# Tuning a nanobody against a DUF7079 family protein

The starting design was a 119-residue nanobody (VHH) that sat against a DUF7079 family protein from Reinekea marina, using all three CDR loops and part of its framework. All structures and outcomes here were computed rather than measured, so the predicted effects on binding may not hold.

Target sequence: MMMSQINLNKRKPVWVALSDLFLDTDVTRYYENIVRVCVESDYSPEEIRLILFDEVAPAVSKNLLSVAGEWSGFDKGWLIEEIIRGIRRKKPFFGFLNKWTKTIGIKHYLKEHWSVLEPRIVALRDGA

Starting nanobody: QVQLVESGGGLVQAGGSLRLSCGASGTISSLALIGWYRQASGKQRELVASIMFGGIIVYADSVKGRFTISRDNAKNTVYLQMNSLKPEDTAVYYCKAVRRRRNGLYAYWGQGTQVTVSS

Structure prediction before any mutation:
């Protein structure tokens, strides 16, 4: 995804909400907020899945694995900058998973949470 | 604040085995990451093995199949079983823990334990 194609005002709230899946707590506590933010966005469920798998997860995973001392931004601003940096380094290709999302453990983790989040997003958009 | 204490390093012949332990102050099952890094003399510190959110385990390519990371949540301890050791594995091994909160990310390091693999 090229940066010039991303509406940051629309995208940033989704990035921040999805990043709660990687907090050091029981992240299921954040499902309600994640669903609400995703529903309030205009992104389709498939678009949100790609944002999670291709933009948020790689950035957070890289942050956690990197050696301390070069890390900065222990807040939302840093998270947003790291996600943007990750997007800028990738060549544009839709449907290709980067090497981080191909890690079996990460893929399974994301699929487990997405399997709960997706139906809730669809249900709330239908006015259930 | 997380305090980490490594143990189990030492001198071992190539082909041998060592088991490293890292005792943590407080609950490790809630950490975003806990794992092992190493730094050989004159080299940059590098990932060896880690356990991340959701129990996801990551290994450096150079140690896959030889090293196994595990944890005992009741003892707040993470382990690195190192088999088929090579002289290239010689390094100071550090335990790292990461807390990821909504207001920030906090990384903690132990003081390290020396592993020396003789040829």

Numbering runs sequentially along each chain, without an antibody scheme.

The target's Leu64, Leu65 and Val67 formed a hydrophobic ridge, which the binder surrounded with Ala32, Leu33, Met52, Phe53 and Val98 from its loops and Tyr37, Arg45, Leu47 and Trp109 from its framework. Binder Tyr37 and Lys96 hydrogen-bonded to the backbone along that ridge. Nearby, a CDR3 run from Arg99 to Arg102 met an acidic patch around target Asp20 and Asp24. This design was the first baseline, meaning the best so far, against which the next step was compared.

## Step 1: R101K

Binder Arg101 made a salt bridge with target Asp24. With lysine there, the design ranked about the same, and the baseline stayed. Lys101 rested against Asp24 without bridging to it, suggesting that a nearby positive charge could do without arginine's exact geometry.

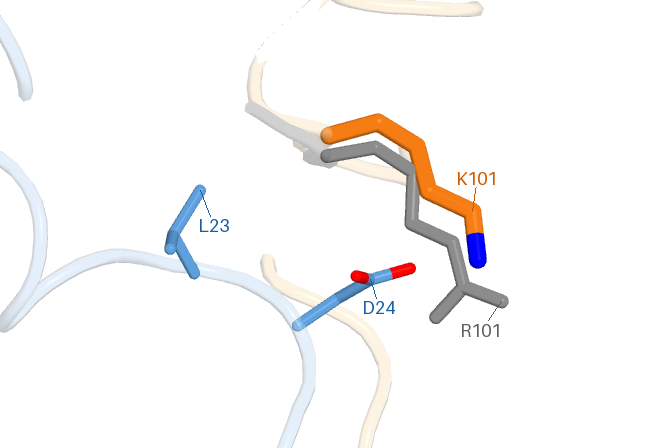
R101K beside target Leu23 and Asp24, with the old side chain gray, the new one orange and target residues blue. The close-ups each come from a single predicted structure, whose polar contacts are dashed; only those that persist from model to model count as bonds in the text.

## Step 2: R99I

This change put isoleucine in place of binder Arg99, another salt-bridge partner of target Asp24. The ranking hardly moved, so arginine stayed. Ile99 found no lasting contact, and binder Arg100 lost its hydrogen bond to the backbone of target Ser19. Neither lost interaction appeared essential.

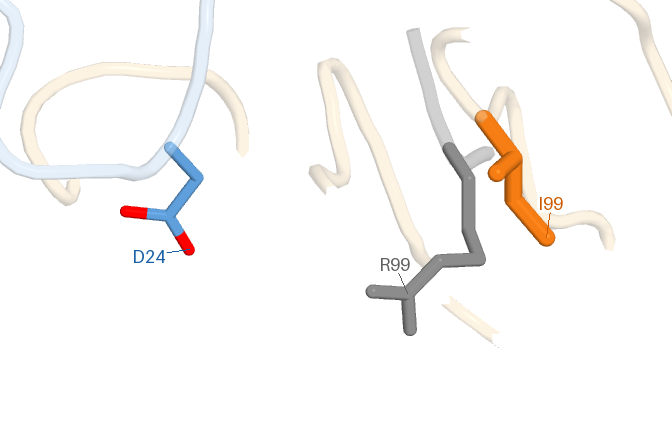
R99I shown with target Asp24.

## Step 3: S50R/R101L

Binder Ser50 only grazed target Leu65, while Arg101 paired with target Asp24. The double change ranked far lower and was dropped. No reliable binding pose emerged. A long, charged Arg50 may have crowded the ridge, but Leu101 also removed a charge facing the acidic patch, and the effects could not be separated.

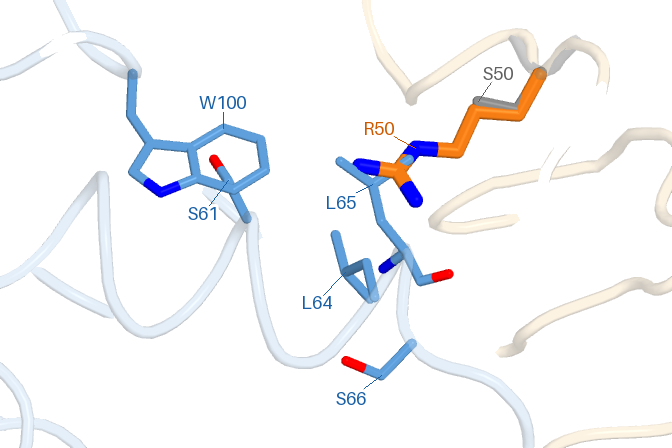
S50R laid onto the earlier pose, with target Ser61, Leu64, Leu65, Ser66 and Trp100.

## Step 4: F53Y/K96S

Binder Phe53 lay against target Phe22, Leu64 and Tyr109, and binder Lys96 hydrogen-bonded to the target backbone at Leu64 and Ser66. Replacing both ranked far lower, leaving the baseline in place. The variant could not be placed with confidence. Burying a hydroxyl, losing lysine's reach to the backbone, or both could have been responsible.

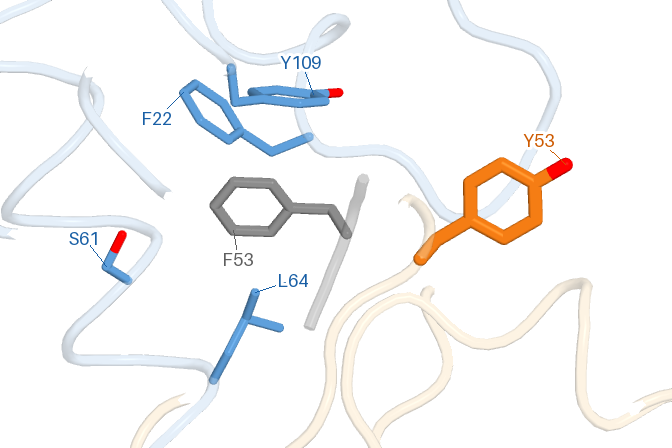
F53Y laid onto the earlier pose, with target Phe22, Ser61, Leu64 and Tyr109.

## Step 5: M52Y/R100N

Binder Met52 touched target Leu65 and Ile106, while binder Arg100 hydrogen-bonded to target Ser19 and Asp24 and leaned on Leu23. This pair ranked far lower and was discarded. Its pose was too uncertain to read. A rigid tyrosine might not have fitted where methionine could bend, or asparagine might have been too short.

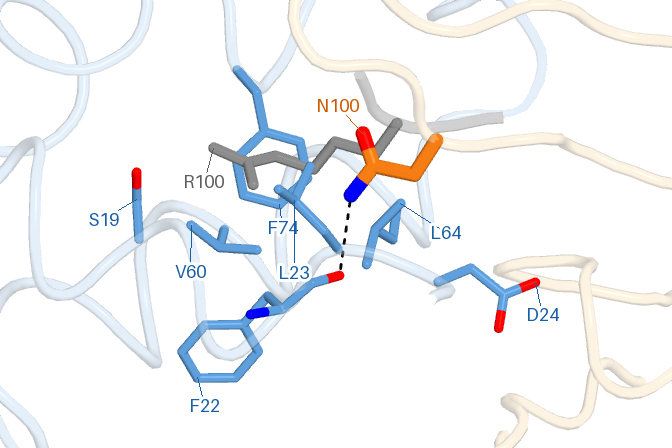
R100N among target residues including Ser19, Phe22, Leu23 and Asp24.

## Step 6: L33Q

Glutamine replaced binder Leu33, which nestled against target Leu64 and Leu65. The result ranked far lower, so leucine stayed. This one change left no dependable pose. Since the side chains are similar in size, the likely problem was a polar amide against a hydrophobic surface.

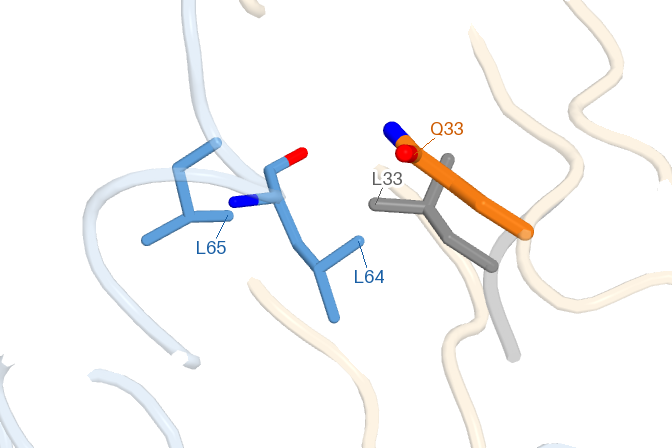
L33Q beside target Leu64 and Leu65.

## Step 7: L31F/R102K

Binder Leu31 brushed target Asp24, while binder Arg102 formed a salt bridge with target Asp20 and touched Leu23 and Tyr30. The combination ranked higher and became the baseline. Phe31 still only skimmed the target, whereas Lys102 kept arginine's contacts and added packing against Asp20. That hinted at a closer fit for lysine, though neither change was tested alone.

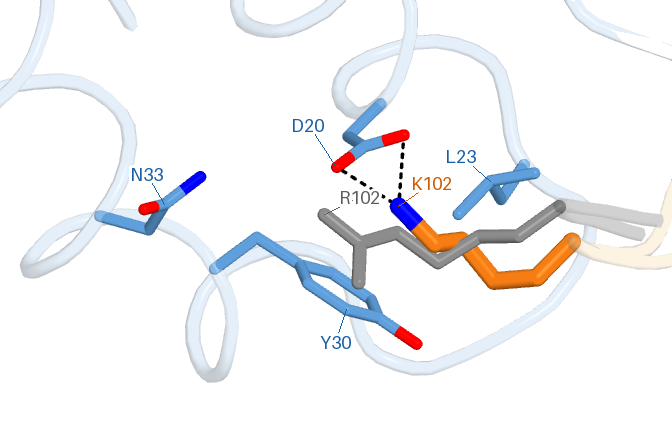
R102K with target Asp20, Leu23, Tyr30 and Asn33.

## Step 8: L33G/Y106N

Binder Leu33 covered target Leu64 and Leu65, whereas binder Tyr106 had no persistent contact at this stage. The variant ranked far lower and was set aside. It had no trustworthy pose. Stripping away the leucine was a plausible cause given step 6, although Y106N may have contributed.

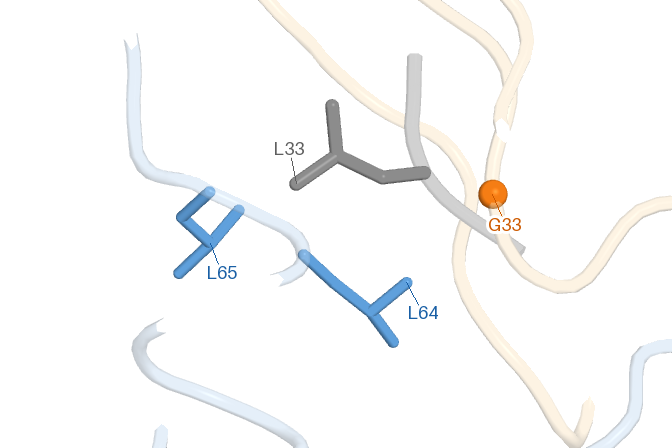
L33G shown with target Leu64 and Leu65.

## Step 9: R101Y

Here tyrosine replaced binder Arg101, the partner of target Asp24. It ranked lower and was not kept. Tyr101 made no stable contact. Binder Arg100 also lost its backbone bond to target Asp24 and its contact with Val60, and binder Lys102 packed less against target Asp20. Together with step 1, this suggested a preference for a flexible, positive side chain.

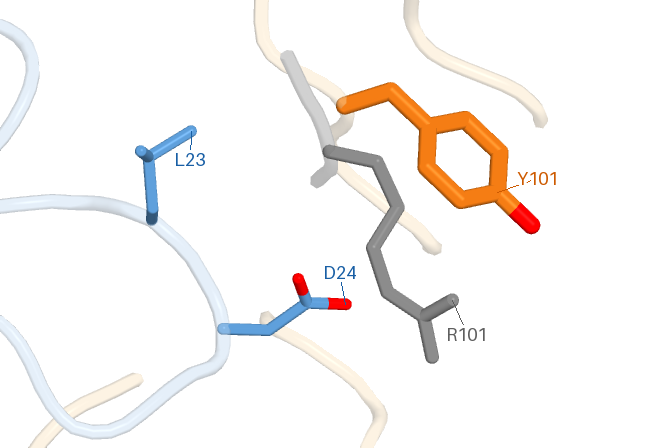
R101Y beside target Leu23 and Asp24.

## Step 10: F31Q/G104I

Both binder residues made only glancing contacts, Phe31 with target Asp24 and Gly104 with target Gly73 and Phe74. The pair ranked lower, and the baseline held.

Gln31 hydrogen-bonded to target Tyr109 and the Leu23 backbone, while binder Ile104 and Asn103 made backbone bonds to target Phe74. However, binder Ala32 and Leu47 came away from target Leu64 and Leu65, respectively. The added hydrogen bonds may not have repaid a looser fit on the ridge.

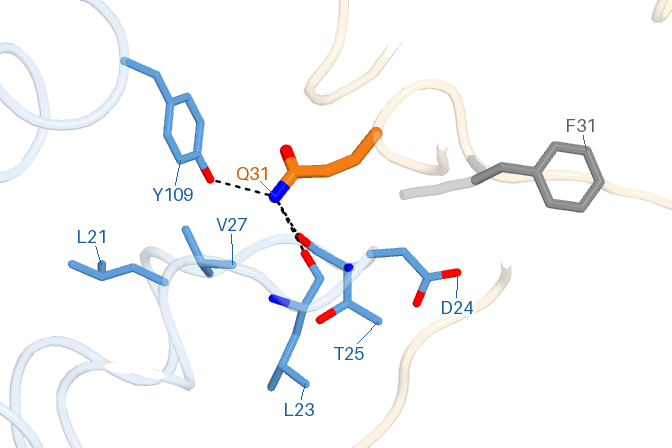
F31Q with the old binder laid onto the new pose, near target residues including Leu23, Asp24 and Tyr109.

## Step 11: I56V

This change trimmed one carbon from binder Ile56, which sat on target Gly105, Ile106 and Tyr109. Valine ranked higher and was carried forward. It kept the Gly105 and Ile106 contacts but released Tyr109, while binder Leu47 gained contact with target Trp100. The smaller side chain may have let the neighbouring framework settle closer.

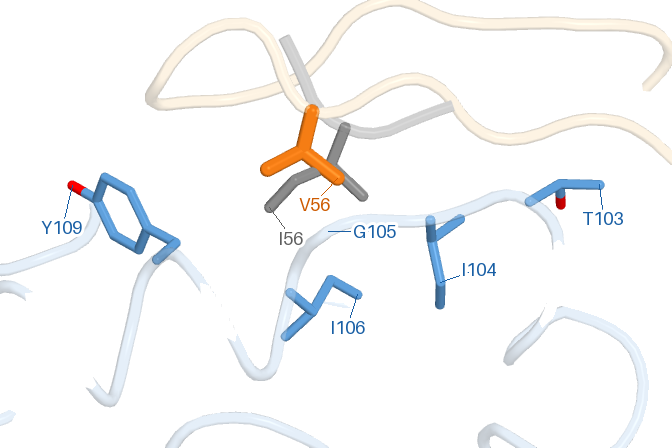
I56V with target Thr103, Ile104, Gly105, Ile106 and Tyr109.

## Step 12: A32T

Binder Ala32, which touched target Leu64, became threonine. The design ranked higher and took over as the baseline. Thr32 still lay against Leu64. Binder Arg100 lost a hydrogen bond from its backbone to target Asp24, though their backbone-to-backbone bond remained. Threonine may have filled the space better, but the contacts did not clearly explain the gain.

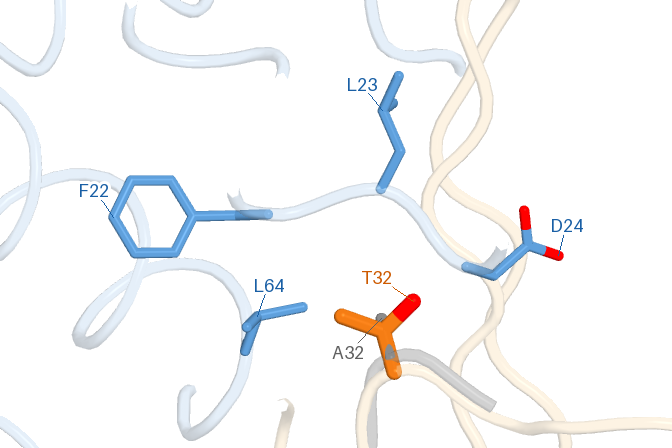
A32T beside target Phe22, Leu23, Asp24 and Leu64.

## Step 13: G104K

Lysine went in for binder Gly104, which scarcely reached target Phe74. It ranked far lower, so glycine stayed. Lys104 made a backbone bond with Phe74, but among other shifts, binder Arg99 lost its bridge to target Asp24 and binder Arg100 lost a bond to target Ser19. Glycine's backbone freedom may have been important to the shape of CDR3.

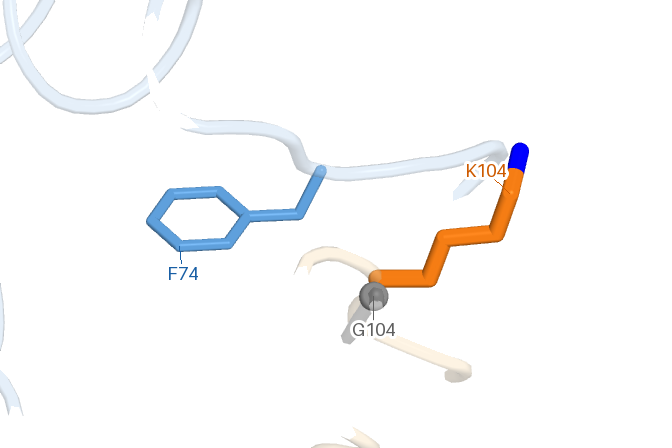
G104K shown with target Phe74.

## Step 14: T32K

Binder Thr32, resting on target Leu64, was changed to lysine. This ranked far lower and was rejected. Lys32 left Leu64 to form a salt bridge with target Asp24, while binder Arg99 lost its own. The change apparently traded useful ridge packing for a charge pair with an aspartate that already had partners.

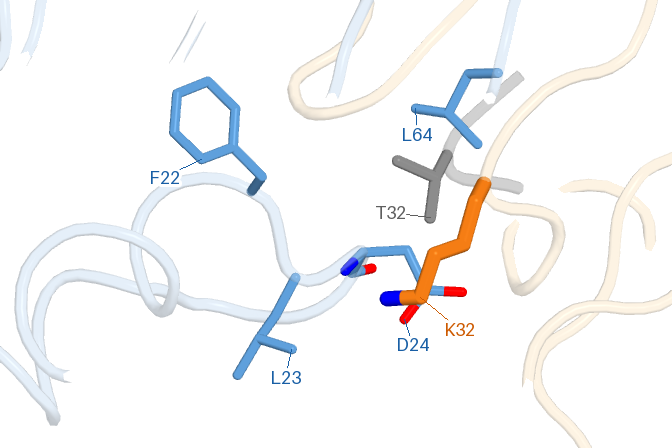
T32K beside target Phe22, Leu23, Asp24 and Leu64.

## Step 15: R100E

Glutamate reversed the charge of binder Arg100, which engaged target Ser19, Leu23 and the Asp24 backbone. The design ranked far lower and was dropped. Glu100 still touched Leu23 but placed a negative charge near Asp24, and binder Arg99 and Arg101 both lost their salt bridges. Repulsion from the acidic patch was the likely cause.

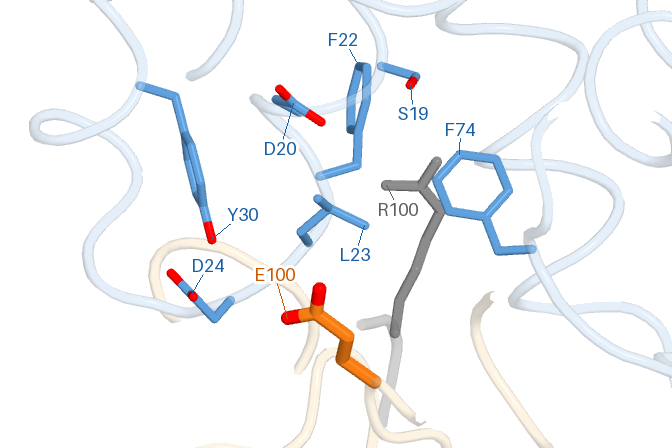
R100E among target residues including Ser19, Asp20, Leu23 and Asp24.

## Step 16: R101Y/G104I

Binder Arg101 lay against target Asp24 in a salt bridge, and binder Gly104 lightly touched target Phe74. Changed together, they ranked far lower, and the baseline stood. Tyr101 again found no steady partner, Ile104 met target Gly73, and binder Arg99 lost its bridge to Asp24. Lost charge and reduced loop flexibility could both have played a part.

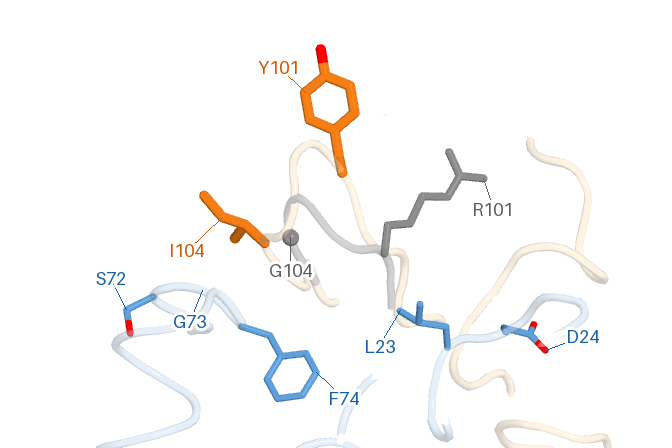
R101Y/G104I with target Leu23, Asp24, Ser72, Gly73 and Phe74.

## Step 17: F53S/G104S

Serines replaced binder Phe53, seated among target Phe22, Leu64 and Tyr109, and binder Gly104, at the edge of target Phe74. The variant ranked far lower and was not retained. Ser53 only skimmed the target, Ser104 had no regular contact, and binder Met52 lost target Ile106. Removing the aromatic ring probably left a gap, but losing glycine may also have mattered.

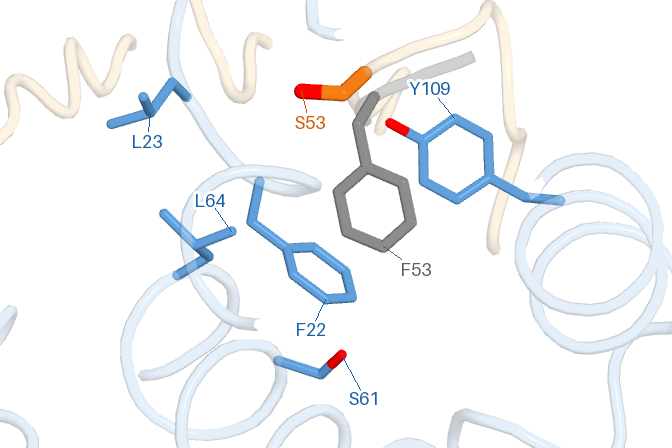
F53S with target Phe22, Leu23, Ser61, Leu64 and Tyr109.

## Step 18: R100F

Phenylalanine replaced binder Arg100, whose side chain hydrogen-bonded to target Ser19 and lay along Leu23. The two designs ranked about level, so arginine stayed. Phe100 kept the backbone bond to target Asp24 and nestled against Ser19, Phe22, Leu23 and Val60. Broader hydrophobic packing seemed to compensate for the lost side-chain hydrogen bonds.

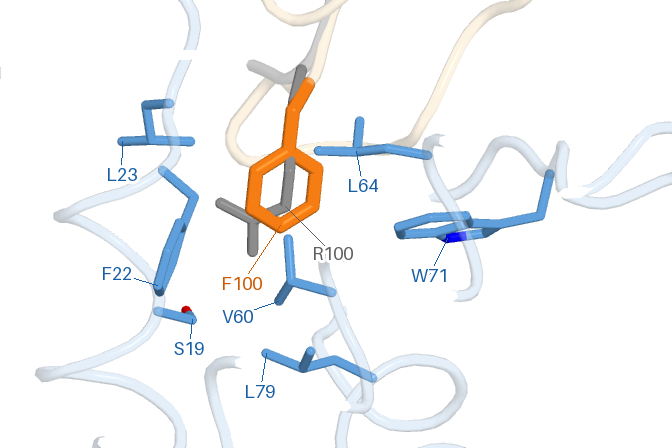
R100F among target residues including Ser19, Phe22, Leu23 and Val60.

## The final design: L31F/A32T/I56V/R102K

The best design was the baseline reached in step 12. It ranked far higher than the start, and its interface was predicted with confidence.

Final nanobody: QVQLVESGGGLVQAGGSLRLSCGASGTISSFTLIGWYRQASGKQRELVASIMFGGVIVYADSVKGRFTISRDNAKNTVYLQMNSLKPEDTAVYYCKAVRRRKNGLYAYWGQGTQVTVSS

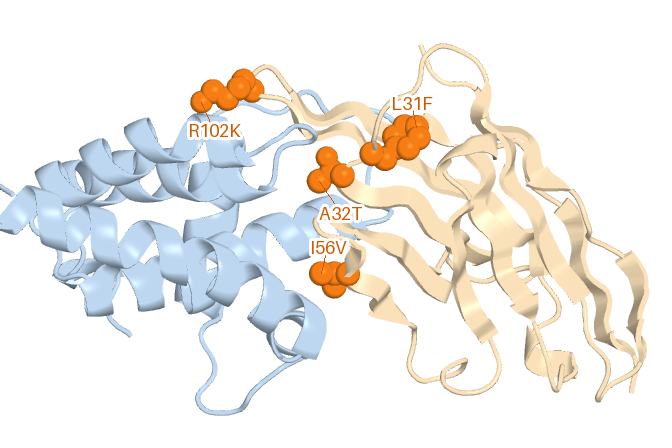
The whole final complex, with the target pale blue, the binder pale orange and side chains that differ from the start as orange spheres.

## What this target wants from a binder

The predictions favored close, largely hydrophobic cover over target Leu64, Leu65 and Val67. Binder Leu33 had the clearest support, and at position 32 a compact threonine beat both alanine and lysine. Binder Met52, Phe53 and the backbone-binding Lys96 looked worth preserving, though they were only changed in pairs. The framework contacts from Tyr37, Arg45, Leu47 and Trp109 persisted but were never tested directly. Against target Gly105 and Ile106, valine was preferred to isoleucine at binder position 56.

At target Asp20 and Asp24, the predictions favored flexible, positive binder residues: arginine or lysine at 101, and lysine at 102, which arrived together with Phe31. Binder position 100 accepted arginine or phenylalanine, position 99 could spare its salt bridge, and every variant that replaced Gly104 ranked lower.

The binder changes to avoid, by these predictions, were a polar residue at 33, a long charged one at 32, an acid at 100, tyrosine at 101 and a side chain at 104. New hydrogen bonds or salt bridges did not rescue designs that gave up packing on the leucine ridge.